Q: How does a binder grip a surface where aromatic and aliphatic side chains lie among histidines and positive charges? That is the problem posed by this site, a patch of strands and loops on a YdhG-like domain-containing protein from Cellulomonas.

The target sequence is: MSIDEYVAALPADQAAVATALRSRIDAGLPDAEGRMWHGHPVWLRGDDPVAGFKAFPRWVTLLLWHGSEVTEATDALTASADGTRWSLKITAPDEVDESALDGWLTQLAR

The starting binder, a nanobody, is: QVQLVESGGGLVQAGGSLRLSCAASGSTFSIGDVGWYRQAPGKERELVAAILIAADYTYYADSVKGRFTISRDNAKNTVYLQMNSLKPEDTAVYYCAAGVYPEGGFYWGQGTQVTVSS

Predicted complex (target, then binder):
Amino acid sequence: MSIDEYVAALPADQAAVATALRSRIDAGLPDAEGRMWHGHPVWLRGDDPVAGFKAFPRWVTLLLWHGSEVTEATDALTASADGTRWSLKITAPDEVDESALDGWLTQLAR
Amino acid sequence: QVQLVESGGGLVQAGGSLRLSCAASGSTFSIGDVGWYRQAPGKERELVAAILIAADYTYYADSVKGRFTISRDNAKNTVYLQMNSLKPEDTAVYYCAAGVYPEGGFYWGQGTQVTVSS
Repeated sequence: MSIDEYVAALPADQAAVATALRSRIDAGLPDAEGRMWHGHPVWLRGDDPVAGFKAFPRWVTLLLWHGSEVTEATDALTASADGTRWSLKITAPDEVDESALDGWLTQLAR
Repeated sequence: QVQLVESGGGLVQAGGSLRLSCAASGSTFSIGDVGWYRQAPGKERELVAAILIAADYTYYADSVKGRFTISRDNAKNTVYLQMNSLKPEDTAVYYCAAGVYPEGGFYWGQGTQVTVSS
């Protein structure tokens, strides 16, 4: 399964969110390769995952593997127990804050 | 061919506990990220809990927070759903669904019945 096939199989709202996330991550992480990894889209530099997303029945979760490197994270981001993995639940296309996302990706691309 | 197999379902009194297991069979593939879903008669299937191990991410539906715990045993390539303080409204067929590594496919189990009597 490709990322294209993954997104095409989603309901309309999740597909719109996934399309927006994919477009921004592609642009923001030019040195990373996007591929299906553990059953959902992930952008990796070599073997190092950087960003990705997982569609659930009624939302899409944005995943950031190096969230501790993001200095301007919003209250919407949720940290893992050790603080390094971050996530954001996105329930509709208009919840995608593209300016914030671009800023996070710029910091992760370093 | 990857097949996911749930086990651990059954009949239990309200307030009791069950532990569900989800394992891959017939393959050298590892279970990656896992969601546990449930479907009661006449209702839509709902996501109950998920674990994305590589992302260190867990999710619990509000109806099960504090009562259910998802975990993984990497050595056994098995994911568990510990269900405590069970209520009659938890009665459903429980399904695991998982992505597998390294192939990247997504698979559903056939389901296991959980029945909680009052």

A: It has to cover the greasy parts without leaving buried polar groups unpaired. All structures here, and all verdicts on binding, are computed rather than measured. Numbering runs sequentially along each chain and follows no antibody scheme.

Q: Can you tell me whether G32R damages the interface?

A: Yes, binding likely suffers. Gly32 in CDR1 only grazes the target's His38, and with arginine no reliable bound arrangement emerges. The loop may lack room for a long side chain. The starting design remains the parent sequence, which changes only when a variant improves on it.

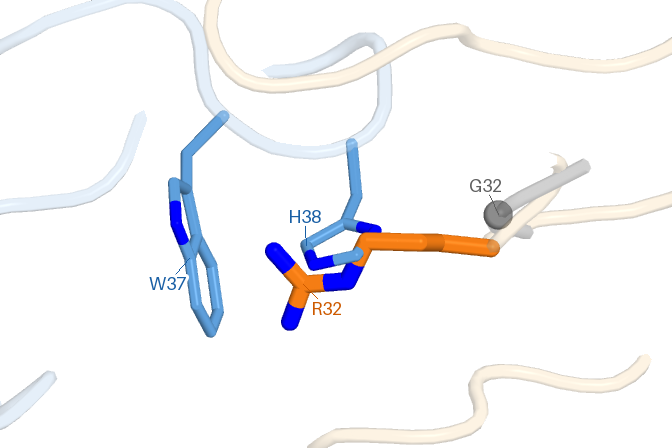
G32R overlaid on the parent's pose near target Trp37 and His38, with the old side chain gray, the new one orange and target residues blue. The close-ups each come from a single predicted structure, whose polar contacts are dashed; the discussion ignores those that don't recur across predictions.

Q: Does A55L tend to improve or spoil binding?

A: It is predicted to spoil it. Ala55 in CDR2 rests against target Leu63 and Trp65, and the leucine variant has no convincing placement. The neighbors are hydrophobic, so the trouble may be leucine's branched shape.

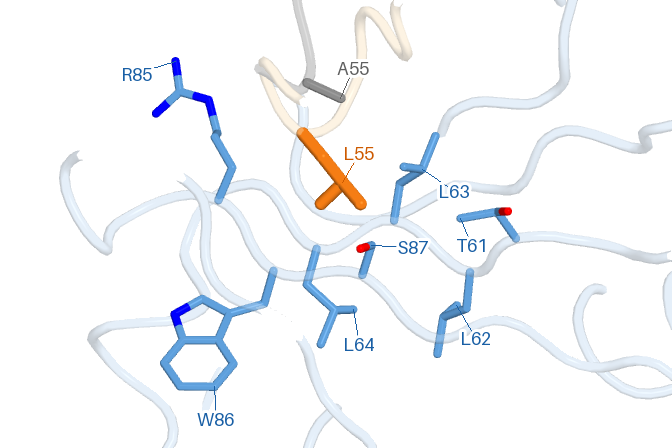
A55L overlaid on the parent's pose, near target Leu63, Leu64, Arg85 and Trp86.

Q: Would D33G/Y57D help or hurt?

A: Hurt, by prediction, leaving the binding mode uncertain. Asp33 in CDR1 hydrogen-bonds to target His40, while Tyr57 in CDR2 covers target Phe56, Thr61, Leu63 and Ser87 and hydrogen-bonds to that threonine. Both side chains go at once, so the blame cannot be divided.

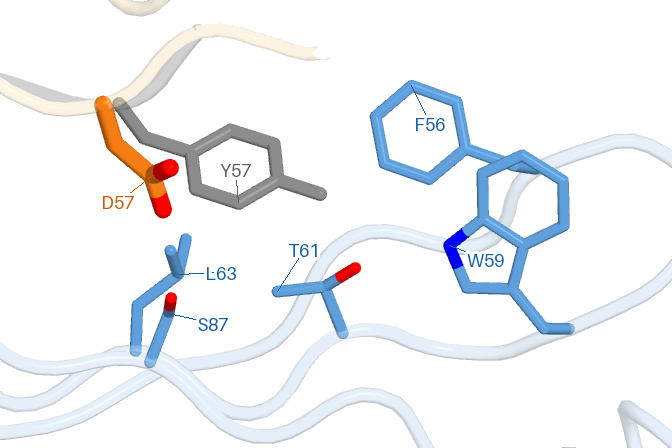
Y57D overlaid on the parent's pose, near target Phe56, Thr61, Leu63 and Ser87.

Q: Does F106Y damage the interface?

A: No, it likely benefits binding. Phe106 in CDR3 hardly reaches target Lys54, whereas tyrosine hydrogen-bonds to it and lies against target Gly39. The added hydroxyl seems to give the ring a polar attachment. F106Y enters the parent sequence.

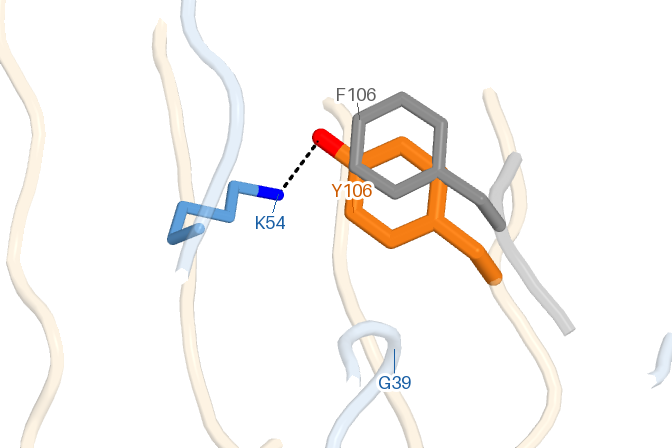
F106Y beside target Gly39 and Lys54.

Q: Does Y57W/Y106D improve or spoil binding?

A: It is expected to spoil it, and no dependable complex emerges. The binder gives up Tyr57, which contacts target Phe56, Thr61 and Ser87, and Tyr106, which contacts target Gly39 and Lys54. Tryptophan may be too bulky, aspartate too short, or both.

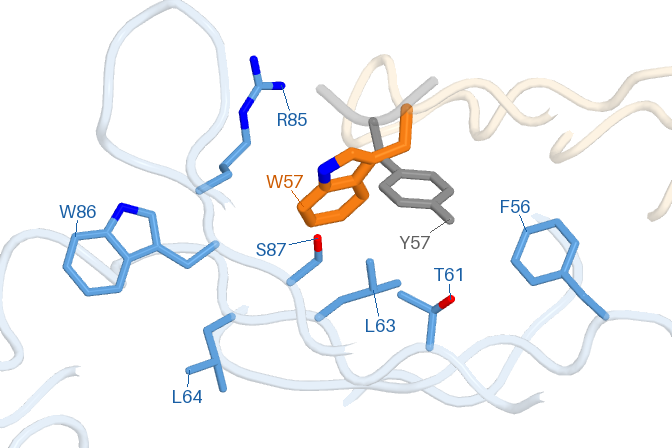
Y57W among target Phe56, Thr61, Leu63 and Ser87.

Q: Would L52I/V100L help or hurt the interaction?

A: Help, according to the model. In CDR2, Ile52 keeps leucine's contacts with target Lys54 and Leu63 and adds His40 and Phe56. In CDR3, Leu100 brushes target Gly39, where valine makes no lasting contact. Binder Asp33 also trades its bond to target His40 for a salt bridge with Lys54. A closer fit against the strands is plausible, though neither substitution is isolated. Both carry forward.

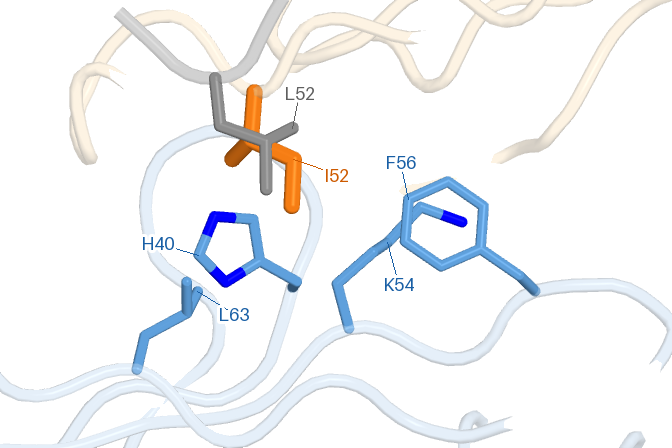
L52I against target His40, Lys54, Phe56 and Leu63.

Q: Would A50R/Y101A damage the interface?

A: Yes, binding likely suffers badly, with no trustworthy placement. Ala50 in CDR2 sits against target Phe56, and Tyr101 in CDR3 both touches and hydrogen-bonds to target His38. Arginine may crowd a snug nonpolar contact, while alanine removes the ring and its hydroxyl. Either could be responsible.

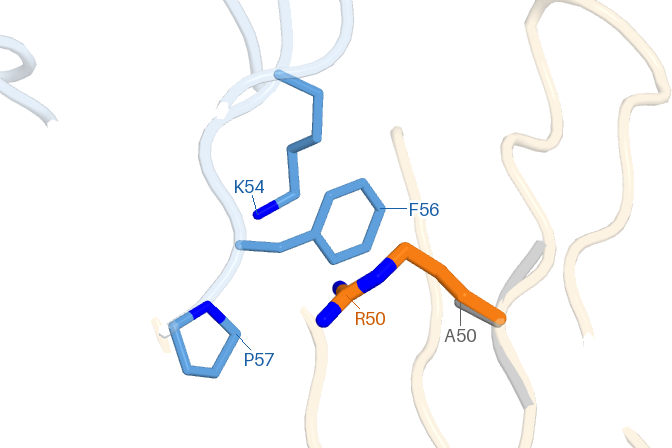
A50R overlaid on the parent's pose, near target Lys54, Phe56 and Pro57.

Q: Does D33R tend to improve binding or spoil it?

A: It spoils predicted binding severely. Binder Asp33 pairs with target Lys54, and arginine would put a larger, positive group beside that lysine. Repulsion or crowding could explain why no clear complex emerges.

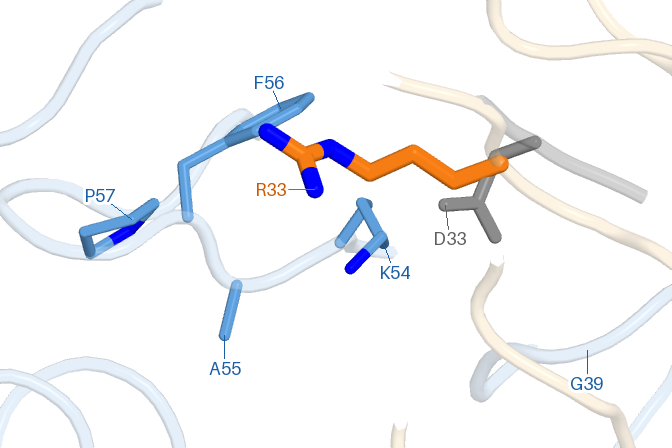
D33R overlaid on the parent's pose, near target Gly39, Lys54 and Phe56.

Q: Would I52Q help or hurt?

A: Hurt, and greatly, in the prediction. Binder Ile52 nestles among target His40, Lys54, Phe56 and Leu63, whereas the glutamine variant cannot be placed reliably. Burying an amide there probably costs hydrogen bonds to water without replacing them.

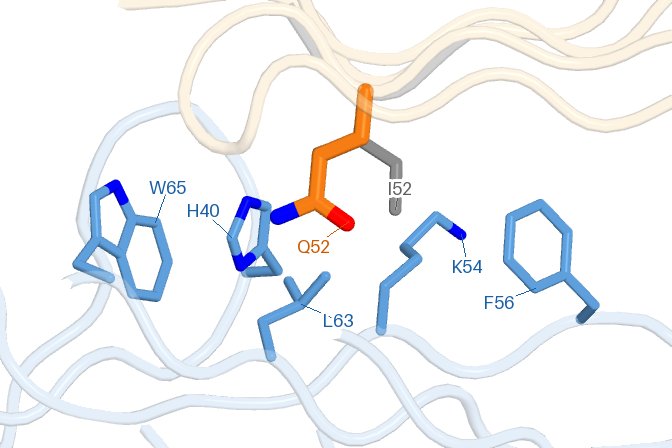
I52Q overlaid on the parent's pose, near target His40, Lys54, Phe56 and Leu63.

Q: Can you tell me whether A55F harms the interface?

A: No, it likely benefits binding greatly. Phe55 retains alanine's contacts with target Leu63 and Trp65 and extends to Leu64, Arg85 and Trp86. The binder shifts, gaining hydrogen bonds from its Asp33, Asp56 and Tyr57 to target His40, the Ala81 backbone and Trp59, respectively, while losing the Asp33 salt bridge. Since leucine fares poorly here, a flat ring seems to matter more than greasiness alone. A55F joins the parent sequence.

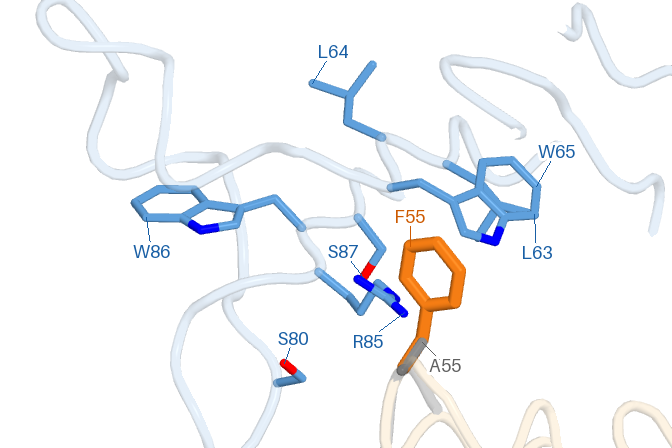
A55F, with the old binder overlaid on the new pose, among target Leu63, Leu64, Trp65, Arg85 and Trp86.

Q: Does G104D/Y106S improve or spoil binding?

A: It is predicted to spoil it badly. In CDR3, Gly104 shares a backbone hydrogen bond with target His38, and Tyr106 covers target His38 and Gly39. Neither replacement keeps a stable contact, and the binder moves. This suggests that holding that target loop matters.

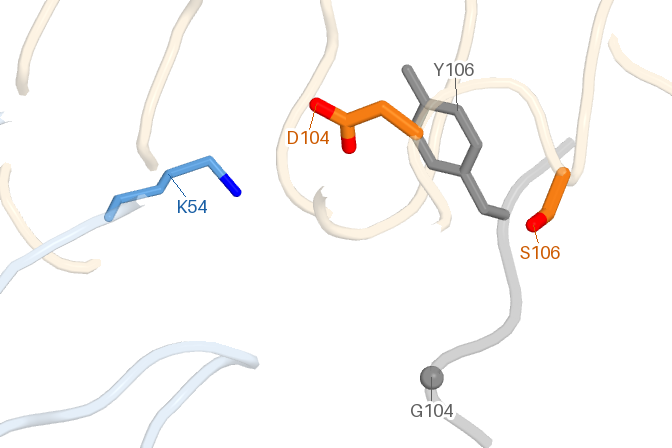
G104D/Y106S, with the old binder overlaid on the new pose, near target Lys54.

Q: Would F55Y help or hurt?

A: Hurt, with a large predicted loss and no settled binding mode. Binder Phe55 is surrounded by target Leu63, Leu64, Trp65, Arg85 and Trp86. Tyrosine adds only a hydroxyl, which presumably finds no room or no partner there.

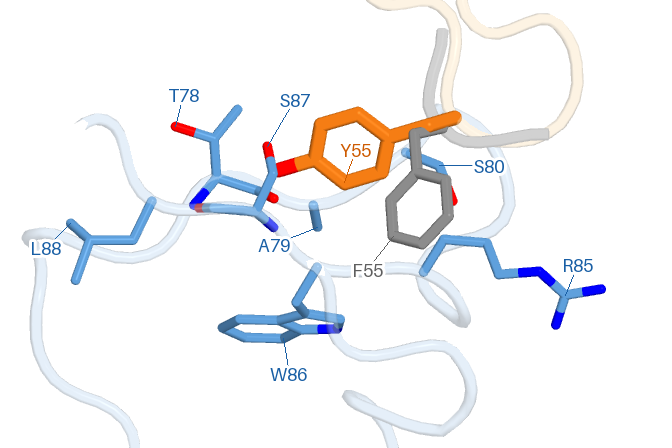
F55Y overlaid on the parent's pose, near target Ser80, Arg85, Trp86 and Ser87.

Q: Does P102F damage the interface?

A: No, binding likely holds. Pro102 in CDR3 just skims target Trp37, and phenylalanine finds no consistent partner. Binder Glu103 gains a backbone hydrogen bond to target His38 as binder Tyr101 loses its packing, perhaps an even trade. The parent sequence keeps proline.

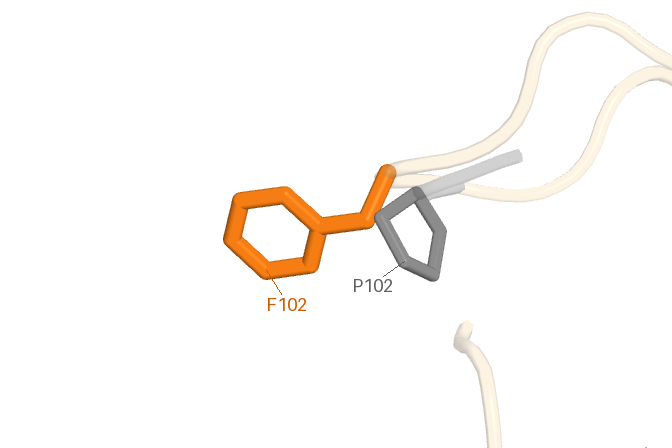
P102F, with no target residue close enough to be drawn.

Q: Does Y101W tend to improve or spoil binding?

A: It seems to do neither in the model. Binder Tyr101 touches target Trp37 and His38, while tryptophan touches only Trp37. The larger ring brings no apparent advantage and is not kept.

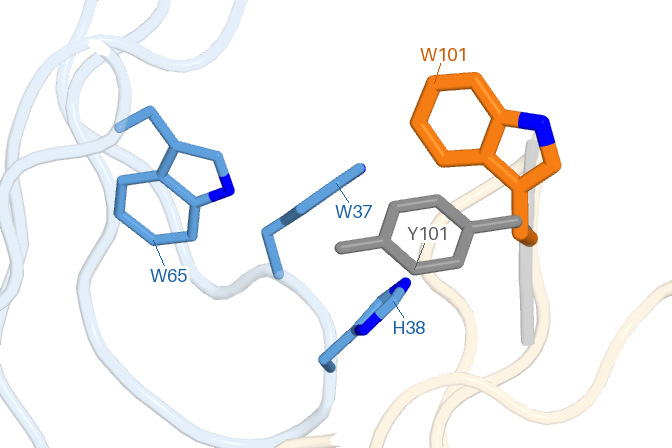
Y101W near target Trp37, His38 and Trp65.

Q: Would D56L help or hurt?

A: It is expected to hurt considerably. Binder Asp56 hydrogen-bonds to the backbone of target Ala81, which a leucine side chain cannot do, and leucine merely grazes target Arg85. The binder shifts, and its Tyr57 loses hydrogen bonds to target Trp59 and Thr61. The aspartate may hold CDR2 in register.

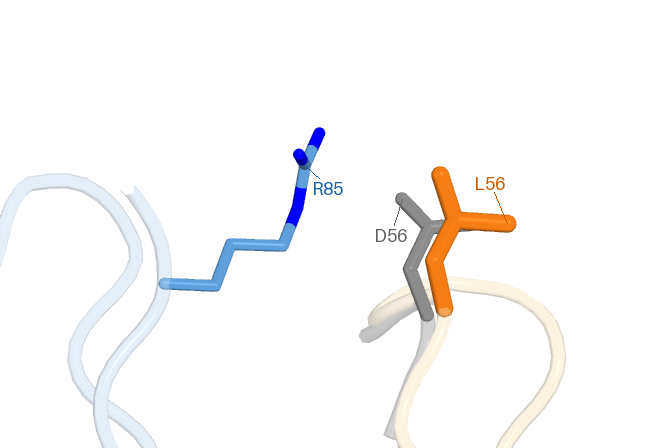
D56L, with the old binder overlaid on the new pose, near target Arg85.

Q: Would P102G/G104S damage the interface?

A: No, it likely benefits binding. Ser104 preserves the backbone bond to target His38 and adds packing against Trp37, while Gly102 gives up proline's faint contact. Binder Glu103 gains a backbone bond to the same histidine, and binder Asp33 regains its salt bridge to target Lys54. CDR3 may settle more comfortably, but the credit belongs to the pair, and both are kept.

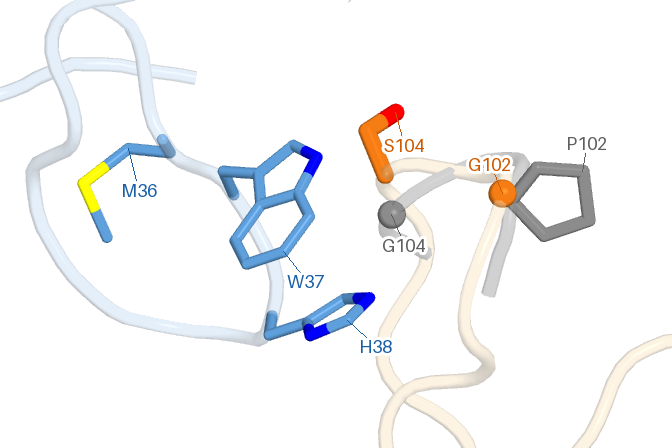
P102G/G104S beside target Met36, Trp37 and His38.

Q: Does F55A/Y106L improve or spoil binding?

A: It spoils modelled binding severely, and the binder shifts. Ala55 reaches only target Leu63 and Trp65, and Leu106 loses tyrosine's hold on target His38 and Gly39. The earlier single substitutions suggest that both losses could contribute.

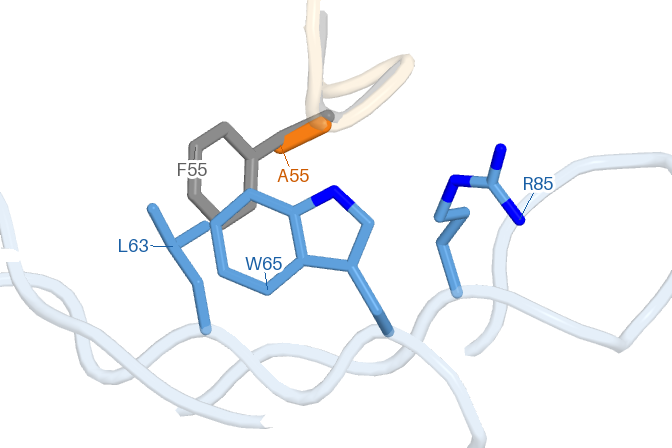
F55A, with the old binder overlaid on the new pose, near target Leu63, Trp65 and Arg85.

Q: Would F55A/L100V help or hurt?

A: Hurt, by a wide predicted margin. Ala55 again forfeits target Leu64, Arg85 and Trp86. Binder Leu100 has a backbone hydrogen bond to target His38, whereas valine only brushes His38 and Gly39. Valine has the same backbone groups, so that loss may reflect the binder's accompanying shift.

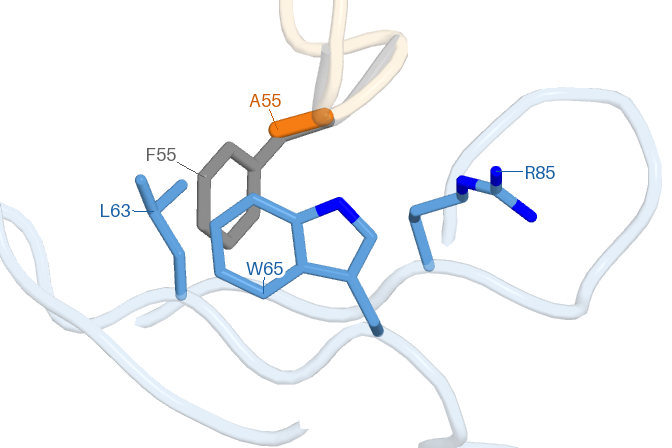
F55A beside target Leu63, Trp65 and Arg85, with the old binder overlaid on the new pose.

Q: Does F55I/L100S damage the interface?

A: Yes, binding likely suffers greatly, and no credible complex emerges. Branched isoleucine probably cannot reproduce the fit of binder Phe55, and serine may unsettle the backbone bond from binder position 100 to target His38. Their effects cannot be separated.

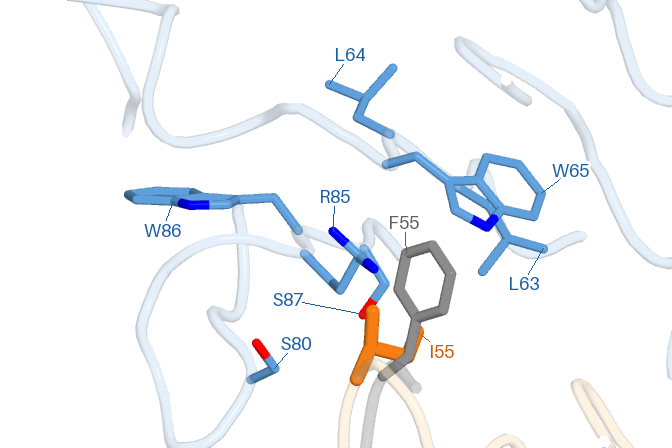
F55I overlaid on the parent's pose, near target Leu63, Trp65, Arg85 and Trp86.

Q: Which design comes out best overall?

A: The one carrying L52I/A55F/V100L/P102G/G104S/F106Y. It is predicted to bind far better than the start, and its interface is modelled with confidence.

Its sequence is: QVQLVESGGGLVQAGGSLRLSCAASGSTFSIGDVGWYRQAPGKERELVAAIIIAFDYTYYADSVKGRFTISRDNAKNTVYLQMNSLKPEDTAVYYCAAGLYGESGYYWGQGTQVTVSS

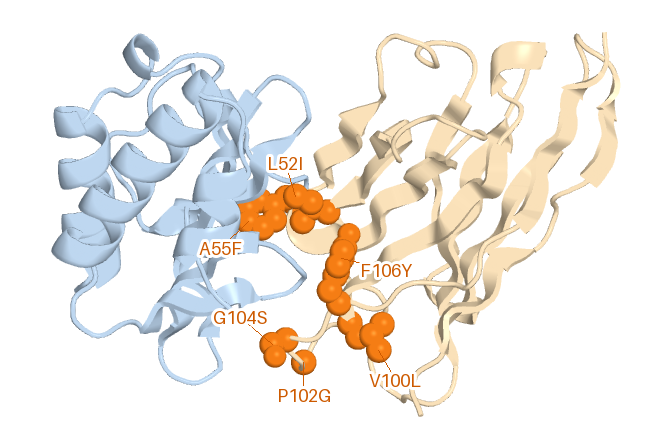
The whole final complex, with the target pale blue, the binder pale orange and side chains that differ from the start as orange spheres.

Q: What does this target want from a binder?

A: The predictions favor a hydrophobic CDR2 laid across the target's strands. The clearest preference is phenylalanine at binder position 55, supported by nonpolar Ile52 on target Leu63 and by binder Tyr57 and Tyr59 around target Phe56 and Trp59. They also favor two binder aspartates: Asp33 facing target His40 and Lys54, and Asp56 facing the target's Ala81 backbone.

In CDR3, they favor backbone hydrogen bonds from positions 100, 103 and 104 to target His38, with a small serine at 104 and tyrosine at 106. Binder positions 101 and 102 tolerate some change.

They disfavor leucine or tyrosine at binder position 55, or a return to alanine, along with glutamine at 52, arginine at 33 and leucine at 56. Arginine at 50 and replacing either Tyr57 or Tyr106 also look risky, although that evidence comes mainly from paired substitutions.